Designing a helical minibinder for the thioesterase YigI

How do you get helices to grip a strand surface made largely of small and polar residues? This site on YigI, a medium/long-chain acyl-CoA thioesterase from Alphaproteobacteria, offers scattered hydrophobic side chains among threonines, serines and glycines, with loops at its edges. A binder has to cover the greasy spots while giving any buried polar groups a partner. All structures and binding effects here are inferred by computation, and none is measured.

The target sequence: MNMKGPVIAPLDLTPSTDPRIDELNKIGFNHLIDLSLVRWSEDDCLVRLQLSPQHLNPAGLVHGGVFSTMLDVVLAMTGSYSPPPLALMPGLTLNLNTQFISAATAEDKDVFATARKTGGGRSVFFASGEVVAADGRLLASATGTFKPGRQPSS

The starting binder, 90 residues long: HENFGVDADELPEIREGFRKQMETMQALIRRFEAYVEEAEKNGEGSEEAREQARRNLEQMKENYPQVREELEELIEVFEEEVEEKEEESS

Modelled complex:
Amino acid sequence: MNMKGPVIAPLDLTPSTDPRIDELNKIGFNHLIDLSLVRWSEDDCLVRLQLSPQHLNPAGLVHGGVFSTMLDVVLAMTGSYSPPPLALMPGLTLNLNTQFISAATAEDKDVFATARKTGGGRSVFFASGEVVAADGRLLASATGTFKPGRQPSS
Amino acid sequence: HENFGVDADELPEIREGFRKQMETMQALIRRFEAYVEEAEKNGEGSEEAREQARRNLEQMKENYPQVREELEELIEVFEEEVEEKEEESS
């Protein structure tokens, strides 16, 4: 019997209706690993990872690097939101520090990450965030430093 | 090139962000430590699970000074960048 770990408040899983998000989810490294952006707004960013055998180590536990990837994505995005019609451009990671708290297995089915900006200026921002299971179990946490995403030149 | 585009007027907010980030990490460590202590007192989970939680807590505590050092180094780079820009403008 495993400890559940600390539990945080249930996440609001409501997806954005922003079609730019659907386009981002169709391509790139995130798509390759089944990581999808669920919501990105001025207030928050939420990503989902649908668990599959590719995420597990030989013991059947989700690799810590998977959590770090989720956190890198969600922290970099949370400080880089742009309203339509601007492109959604994730930030650039300068530093990411992850704390591993509890394990996850395929029985968890999905894991989620959310983040918030915790400070900085216009050129560099700080963020923090968490990876949680659907039941609210805290799996990992991170802090990081980022440059905000840049809009492409016309 | 290593320029991050940081201007002198941003440095106070960046230093405050550093402080808040370290406070956030300390708060997480304290919250997890309280959770581990409560689980031990109540016999929650298996002995193996409680041992793993203790190891995770110790790792978090060991990580804290390393994270602080990395952030201090990054802030020093930002400060040097600003100082260099001011010297070039004088």

Each design makes one substitution in the running best, which is initially the starting binder.

Design 1. N56I, in helix 2, replaces an asparagine that hydrogen-bonds to the backbone of target I101. The substitution appears to improve predicted binding and becomes the running best. The new isoleucine packs against target I101, and that hydrophobic pairing probably outweighs the lost hydrogen bond. The gain comes despite binder M25 and N63 losing contact with target Q99, and binder L28 with target I101.

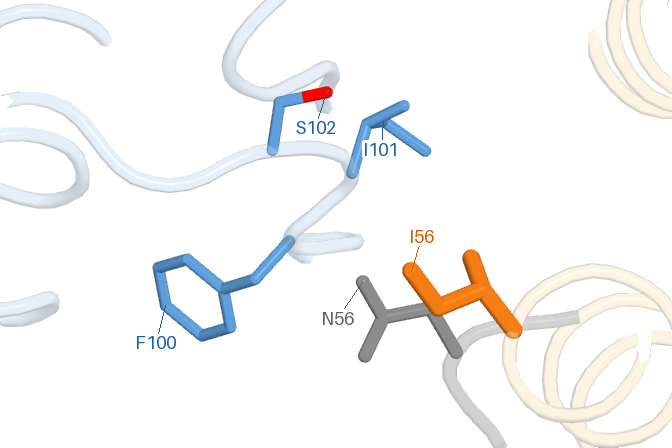
N56I beside target F100, I101 and S102, with the old side chain gray, the new one orange and target residues blue. Dashes in these pictures mark polar contacts in a single prediction; the text follows the consensus of the predictions, so the two can differ.

Design 2. G17I adds a branched side chain to helix 1, where the glycine only grazes target T118, G119, G120 and F126. With it in place, the binder is predicted to bind much worse, and G17 stays. No reliable bound arrangement emerges. My inference is that the helix lies too close to the target here to accommodate isoleucine.

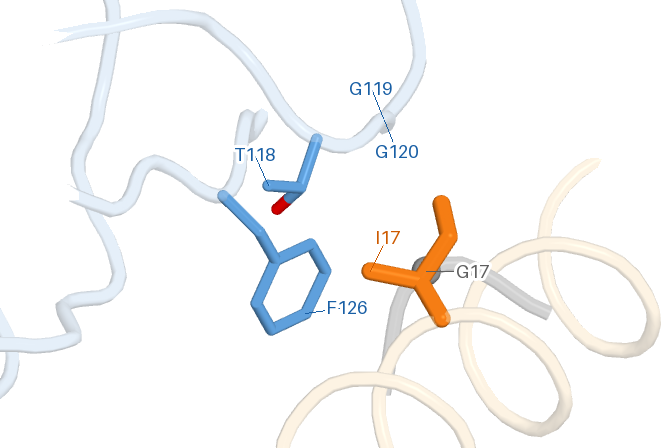
G17I with target T118, G119, G120 and F126.

Design 3. T24M lengthens a helix 1 residue that lightly touches target T118 and S128. If it is introduced, binding is expected to weaken, so T24 is kept. Methionine does pack against both target residues, but more contact need not mean a better fit. A long, flexible side chain may be a poor match for this small polar patch.

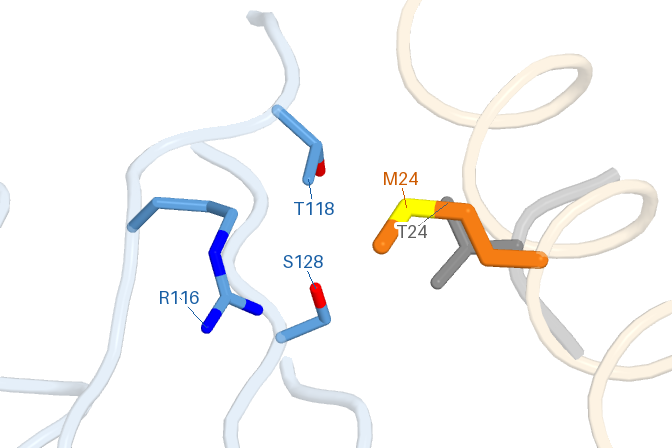
T24M with target R116, T118 and S128.

Design 4. F78Y adds a hydroxyl to a helix 2 ring that rests on target L94 and V124. The computed verdict is greatly reduced binding, and F78 stays. The variant cannot be placed on the target with confidence. Possibly the hydroxyl ends up in nonpolar surroundings, giving up water without finding a hydrogen-bond partner.

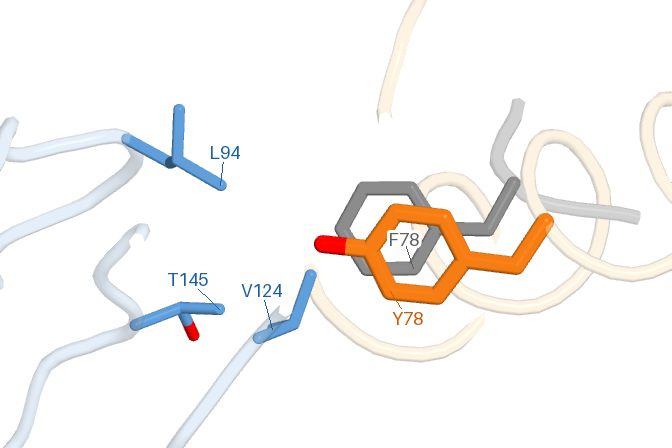
F78Y with target L94, V124 and T145.

Design 5. E13D shortens an acidic side chain in helix 1 that skims target G120 and G121. Against the running best, its predicted binding is better, so it is carried forward with N56I. The aspartate only brushes target G120, while binder Q21 gains a hydrogen bond to target T118. A subtle reseating of the helix could be responsible, since the local contacts explain little.

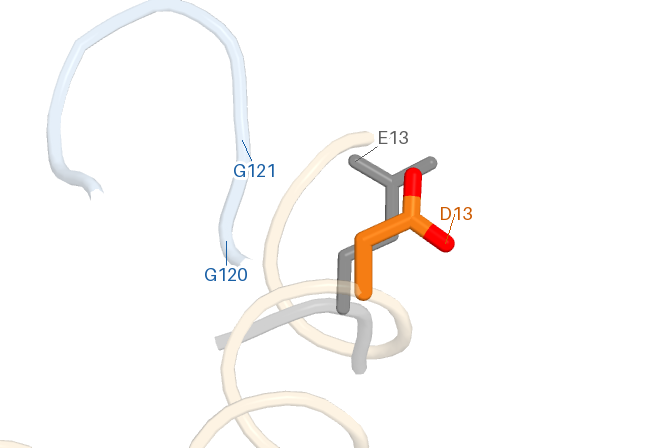
E13D with target G120 and G121.

Design 6. G17L puts leucine at the helix 1 glycine lying near target T118, G119, G120 and F126. It appears to impair modelled binding severely and is dropped. As with isoleucine, no dependable complex is found. Moving the branch farther from the backbone does not help, which points to bulk as the likely problem.

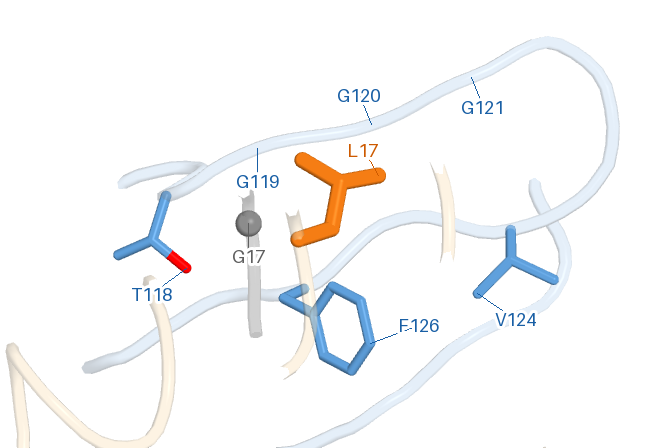
G17L with target T118, G119, G120, G121, V124 and F126.

Design 7. M25N puts a short amide in helix 1, where methionine has only marginal contact with target T143. This binder is predicted to bind worse, so M25 remains. The asparagine hydrogen-bonds to target T143, and binder T24 and L28 pick up packing on target T143 and S141, respectively. However, the bond from binder Q21 to target T118 disappears. That trade may be unfavorable, and asparagine is also a poorer helix former than methionine.

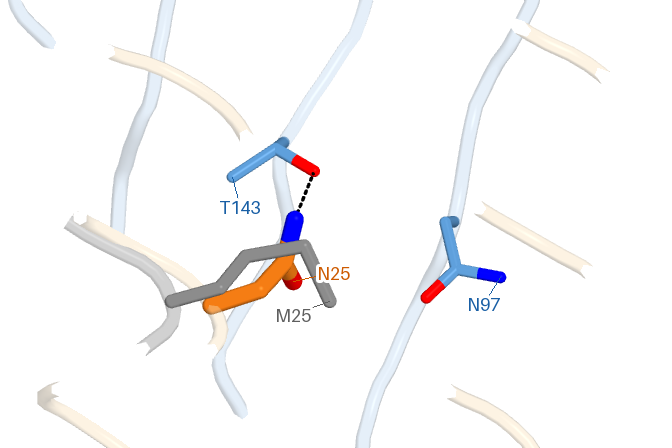
M25N with target N97 and T143.

Design 8. F78W enlarges the helix 2 ring, which in the running best packs on target V124. Binding is expected to stay about the same, and F78 is retained. Tryptophan keeps that contact, and binder M60 gains packing on target Q99. Since a larger ring fits, tyrosine's trouble probably comes from where it places its hydroxyl.

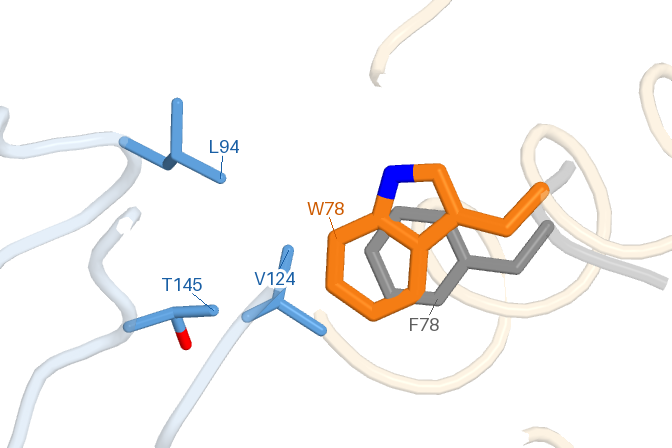
F78W with target L94, V124 and T145.

Design 9. I14V trims a helix 1 side chain that sits against target G120 and F126. The predicted verdict is reduced binding, so I14 stays. Valine still reaches target F126 but no longer packs on G120, and binder A53 loses target M3. Isoleucine's extra carbon likely helps fill the space beside the target's glycine loop.

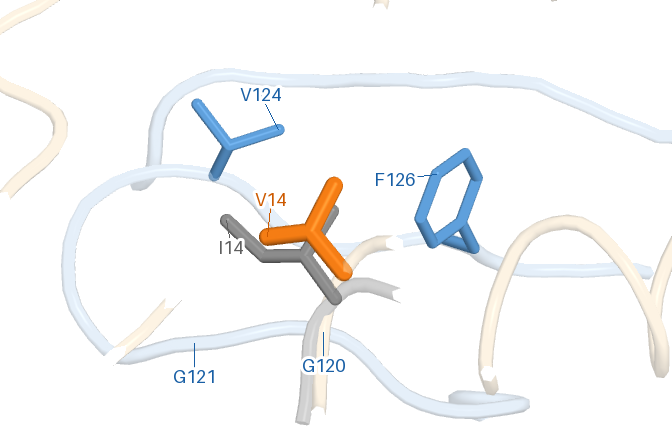
I14V with target G120, G121, V124 and F126.

Design 10. F18L removes an aromatic ring from helix 1 that, in the running best, only just meets target F126. Its computed binding is judged worse, and F18 is kept. Leucine makes similarly faint contact, so the contacts do not explain the result. The ring may help support neighboring binder side chains.

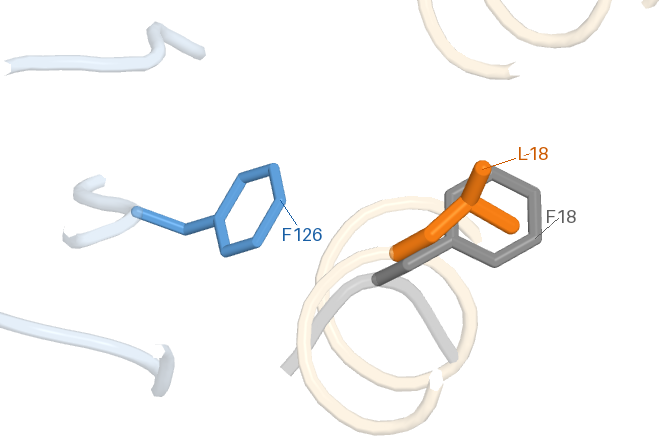
F18L with target F126.

Design 11. E10D shortens the helix 1 glutamate that hydrogen-bonds to the backbone of target R122 and S123, and to the S123 side chain. This appears to impair predicted binding and is not kept. Aspartate preserves those bonds and packs on target G121, while binder I14 gains target V124. But binder G5 loses its backbone bond to target S123, and binder D9 its salt bridge to target R122. Keeping the same bonds with a shorter reach probably pulls the neighbors out of position.

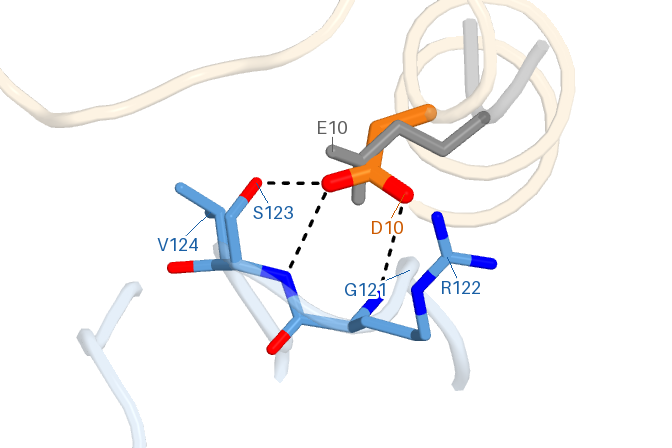
E10D with target G121, R122, S123 and V124.

Design 12. T24N swaps the helix 1 threonine near target T118 and S128 for an amide. With asparagine here, the binder is expected to bind worse, so T24 stays. The local contacts remain slight, and binder A53 loses its packing on target M3. The cause is unclear, but polarity alone evidently does not substitute for threonine.

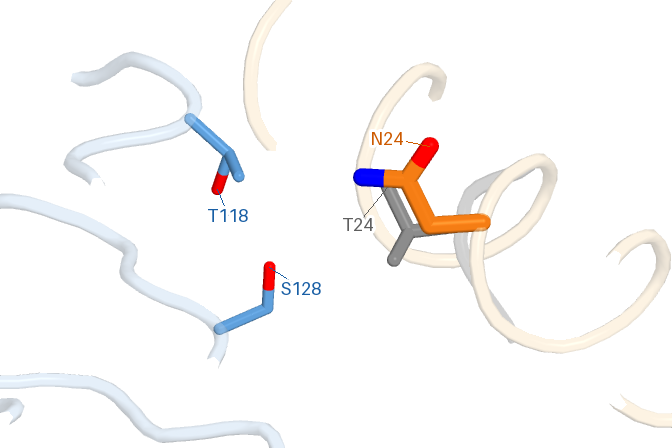
T24N with target T118 and S128.

Design 13. L28Y, in helix 1, replaces a leucine that scarcely reaches target L138 and S141. Binding is predicted to improve greatly, and the substitution joins N56I and E13D in the running best. Tyrosine packs on target S141 and hydrogen-bonds to target E130 and the backbone of G129. Elsewhere, binder M60 shifts from target I101 to Q99, and binder G5 loses its bond to target S123. The ring likely spans a gap that leucine leaves open, delivering its hydroxyl to polar partners.

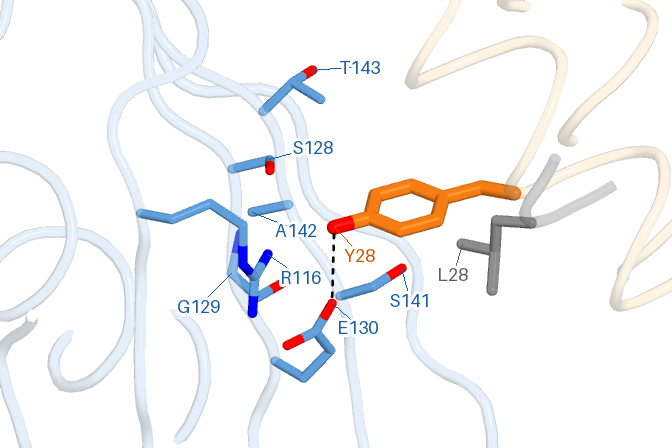
L28Y with target R116, S128, G129, E130, S141, A142 and T143.

Design 14. T24H places an imidazole in helix 1, where threonine now grazes target T118, S128 and T143. The modelled verdict is sharply reduced binding, and T24 is retained. Histidine only brushes target S128, and binder Y28 loses its bond to the backbone of target G129. The ring may disturb the tyrosine one helical turn away. Taken with methionine and asparagine, this suggests that threonine's compact shape matters.

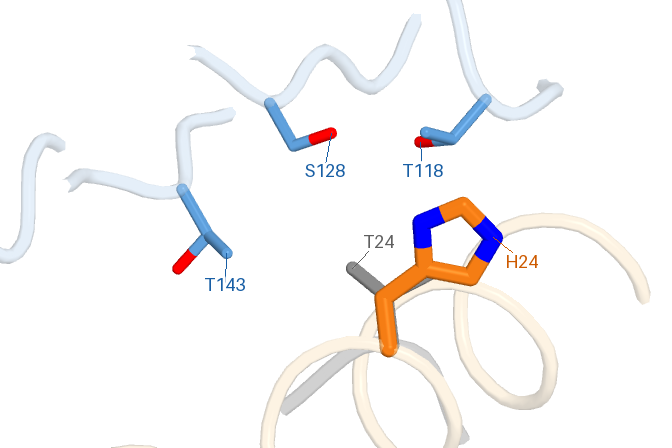
T24H with target T118, S128 and T143.

Design 15. F32K puts a charged side chain in place of the helix 1 ring that lies against target P6 and I101. Its predicted binding is far worse than the running best's, so F32 stays. Lysine keeps both contacts and adds a hydrogen bond to the backbone of target I101. Binder G5 regains its bond to target S123, binder E10 packs on target R122, and binder Y35 on target K4. These additions probably cannot repay the cost of replacing an aromatic ring with a charge in a hydrophobic patch.

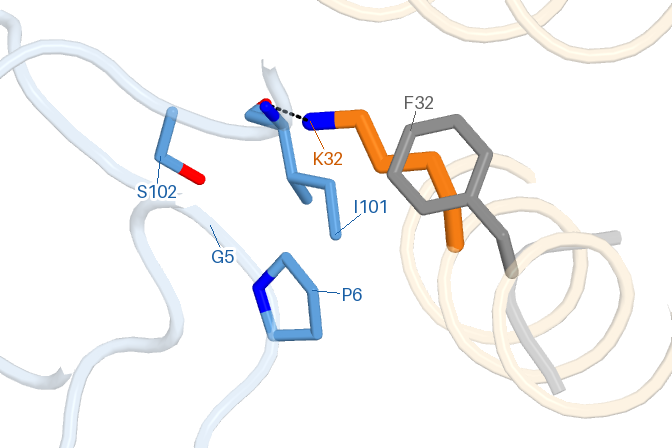
F32K with target G5, P6, I101 and S102.

Design 16. V67S makes a helix 2 residue smaller and polar where valine packs on target N97. It appears to weaken computed binding drastically and is discarded. The variant has no trustworthy placement on the target, so there are no new contacts to read. Valine may supply nonpolar bulk needed at the interface or between the binder's helices.

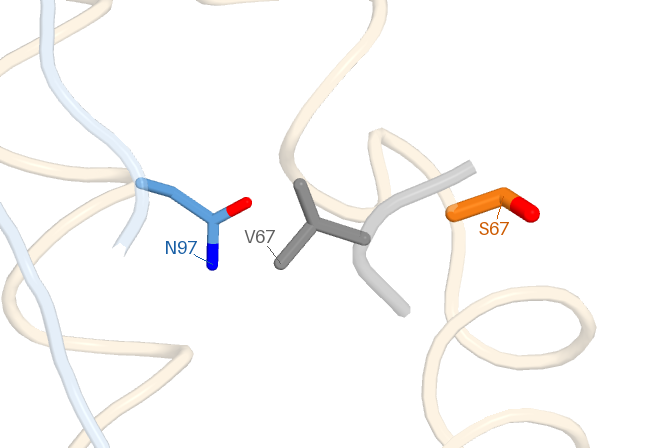
V67S laid onto the earlier design's pose, with target N97.

Design 17. V6A shrinks a residue in the binder's N-terminal loop that lightly contacts target S123 and V124. This binder is predicted to bind much worse, and V6 is kept. Alanine grazes only target S123. Although binder I14 gains target V124, binder F4 loses its backbone bond to target K147 and binder F18 its packing on target F126. Valine plausibly braces the loop, mattering more than its faint target contacts suggest.

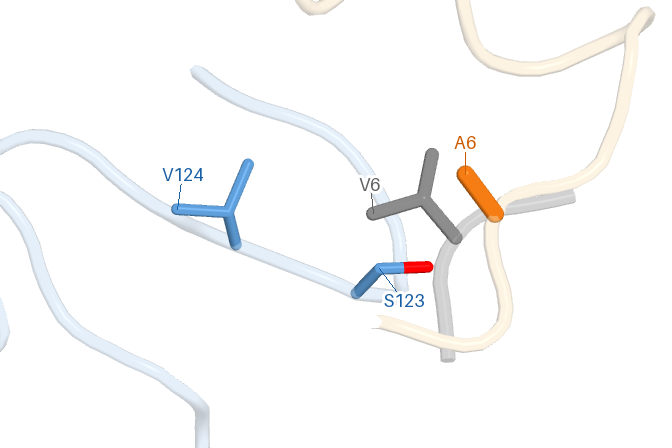
V6A with target S123 and V124.

The best design overall is design 13, which combines N56I, E13D and L28Y. It has a confidently modelled interface and is predicted to bind far better than the starting binder.

Its sequence: HENFGVDADELPDIREGFRKQMETMQAYIRRFEAYVEEAEKNGEGSEEAREQARRILEQMKENYPQVREELEELIEVFEEEVEEKEEESS

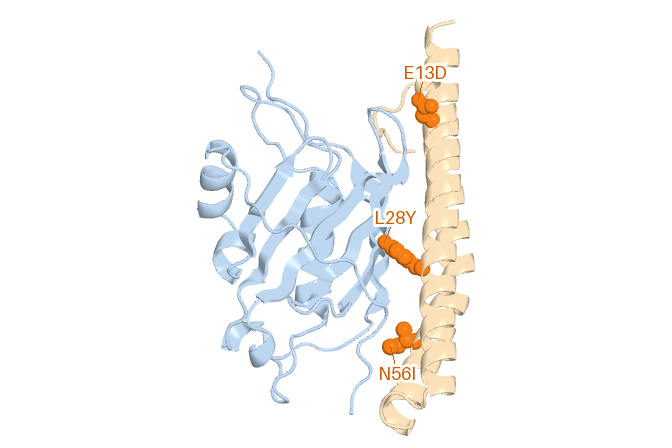
The final complex, with the target pale blue, the binder pale orange and side chains that differ from the start shown as orange spheres.

So what does this target want? The predictions favor hydrophobic cover on its nonpolar patches: binder F32 and I56 on target I101, binder I14 and F18 on target F126, and a phenylalanine or tryptophan at binder position 78 on target V124. They also favor keeping binder V6, M25 and V67. On the polar surface, reach matters: binder Y28 extends to target G129 and E130, and the full length of binder E10 suits the loop at target R122 and S123. Binder Q21 bonds to target T118 and the strand backbone, and binder Y35 lies on the target's N-terminal segment, though neither is tested by substitution.

Where the first helix passes close to the target, the predictions favor compact residues, namely binder D13, G17 and T24. They argue against bulk at binder position 17, lysine at 32, tyrosine at 78, and trimming the nonpolar side chains at 6, 14, 18 or 67. An added hydrogen bond is not enough on its own, as M25N and F32K illustrate, so check what the old side chain provides and what its neighbors stand to lose.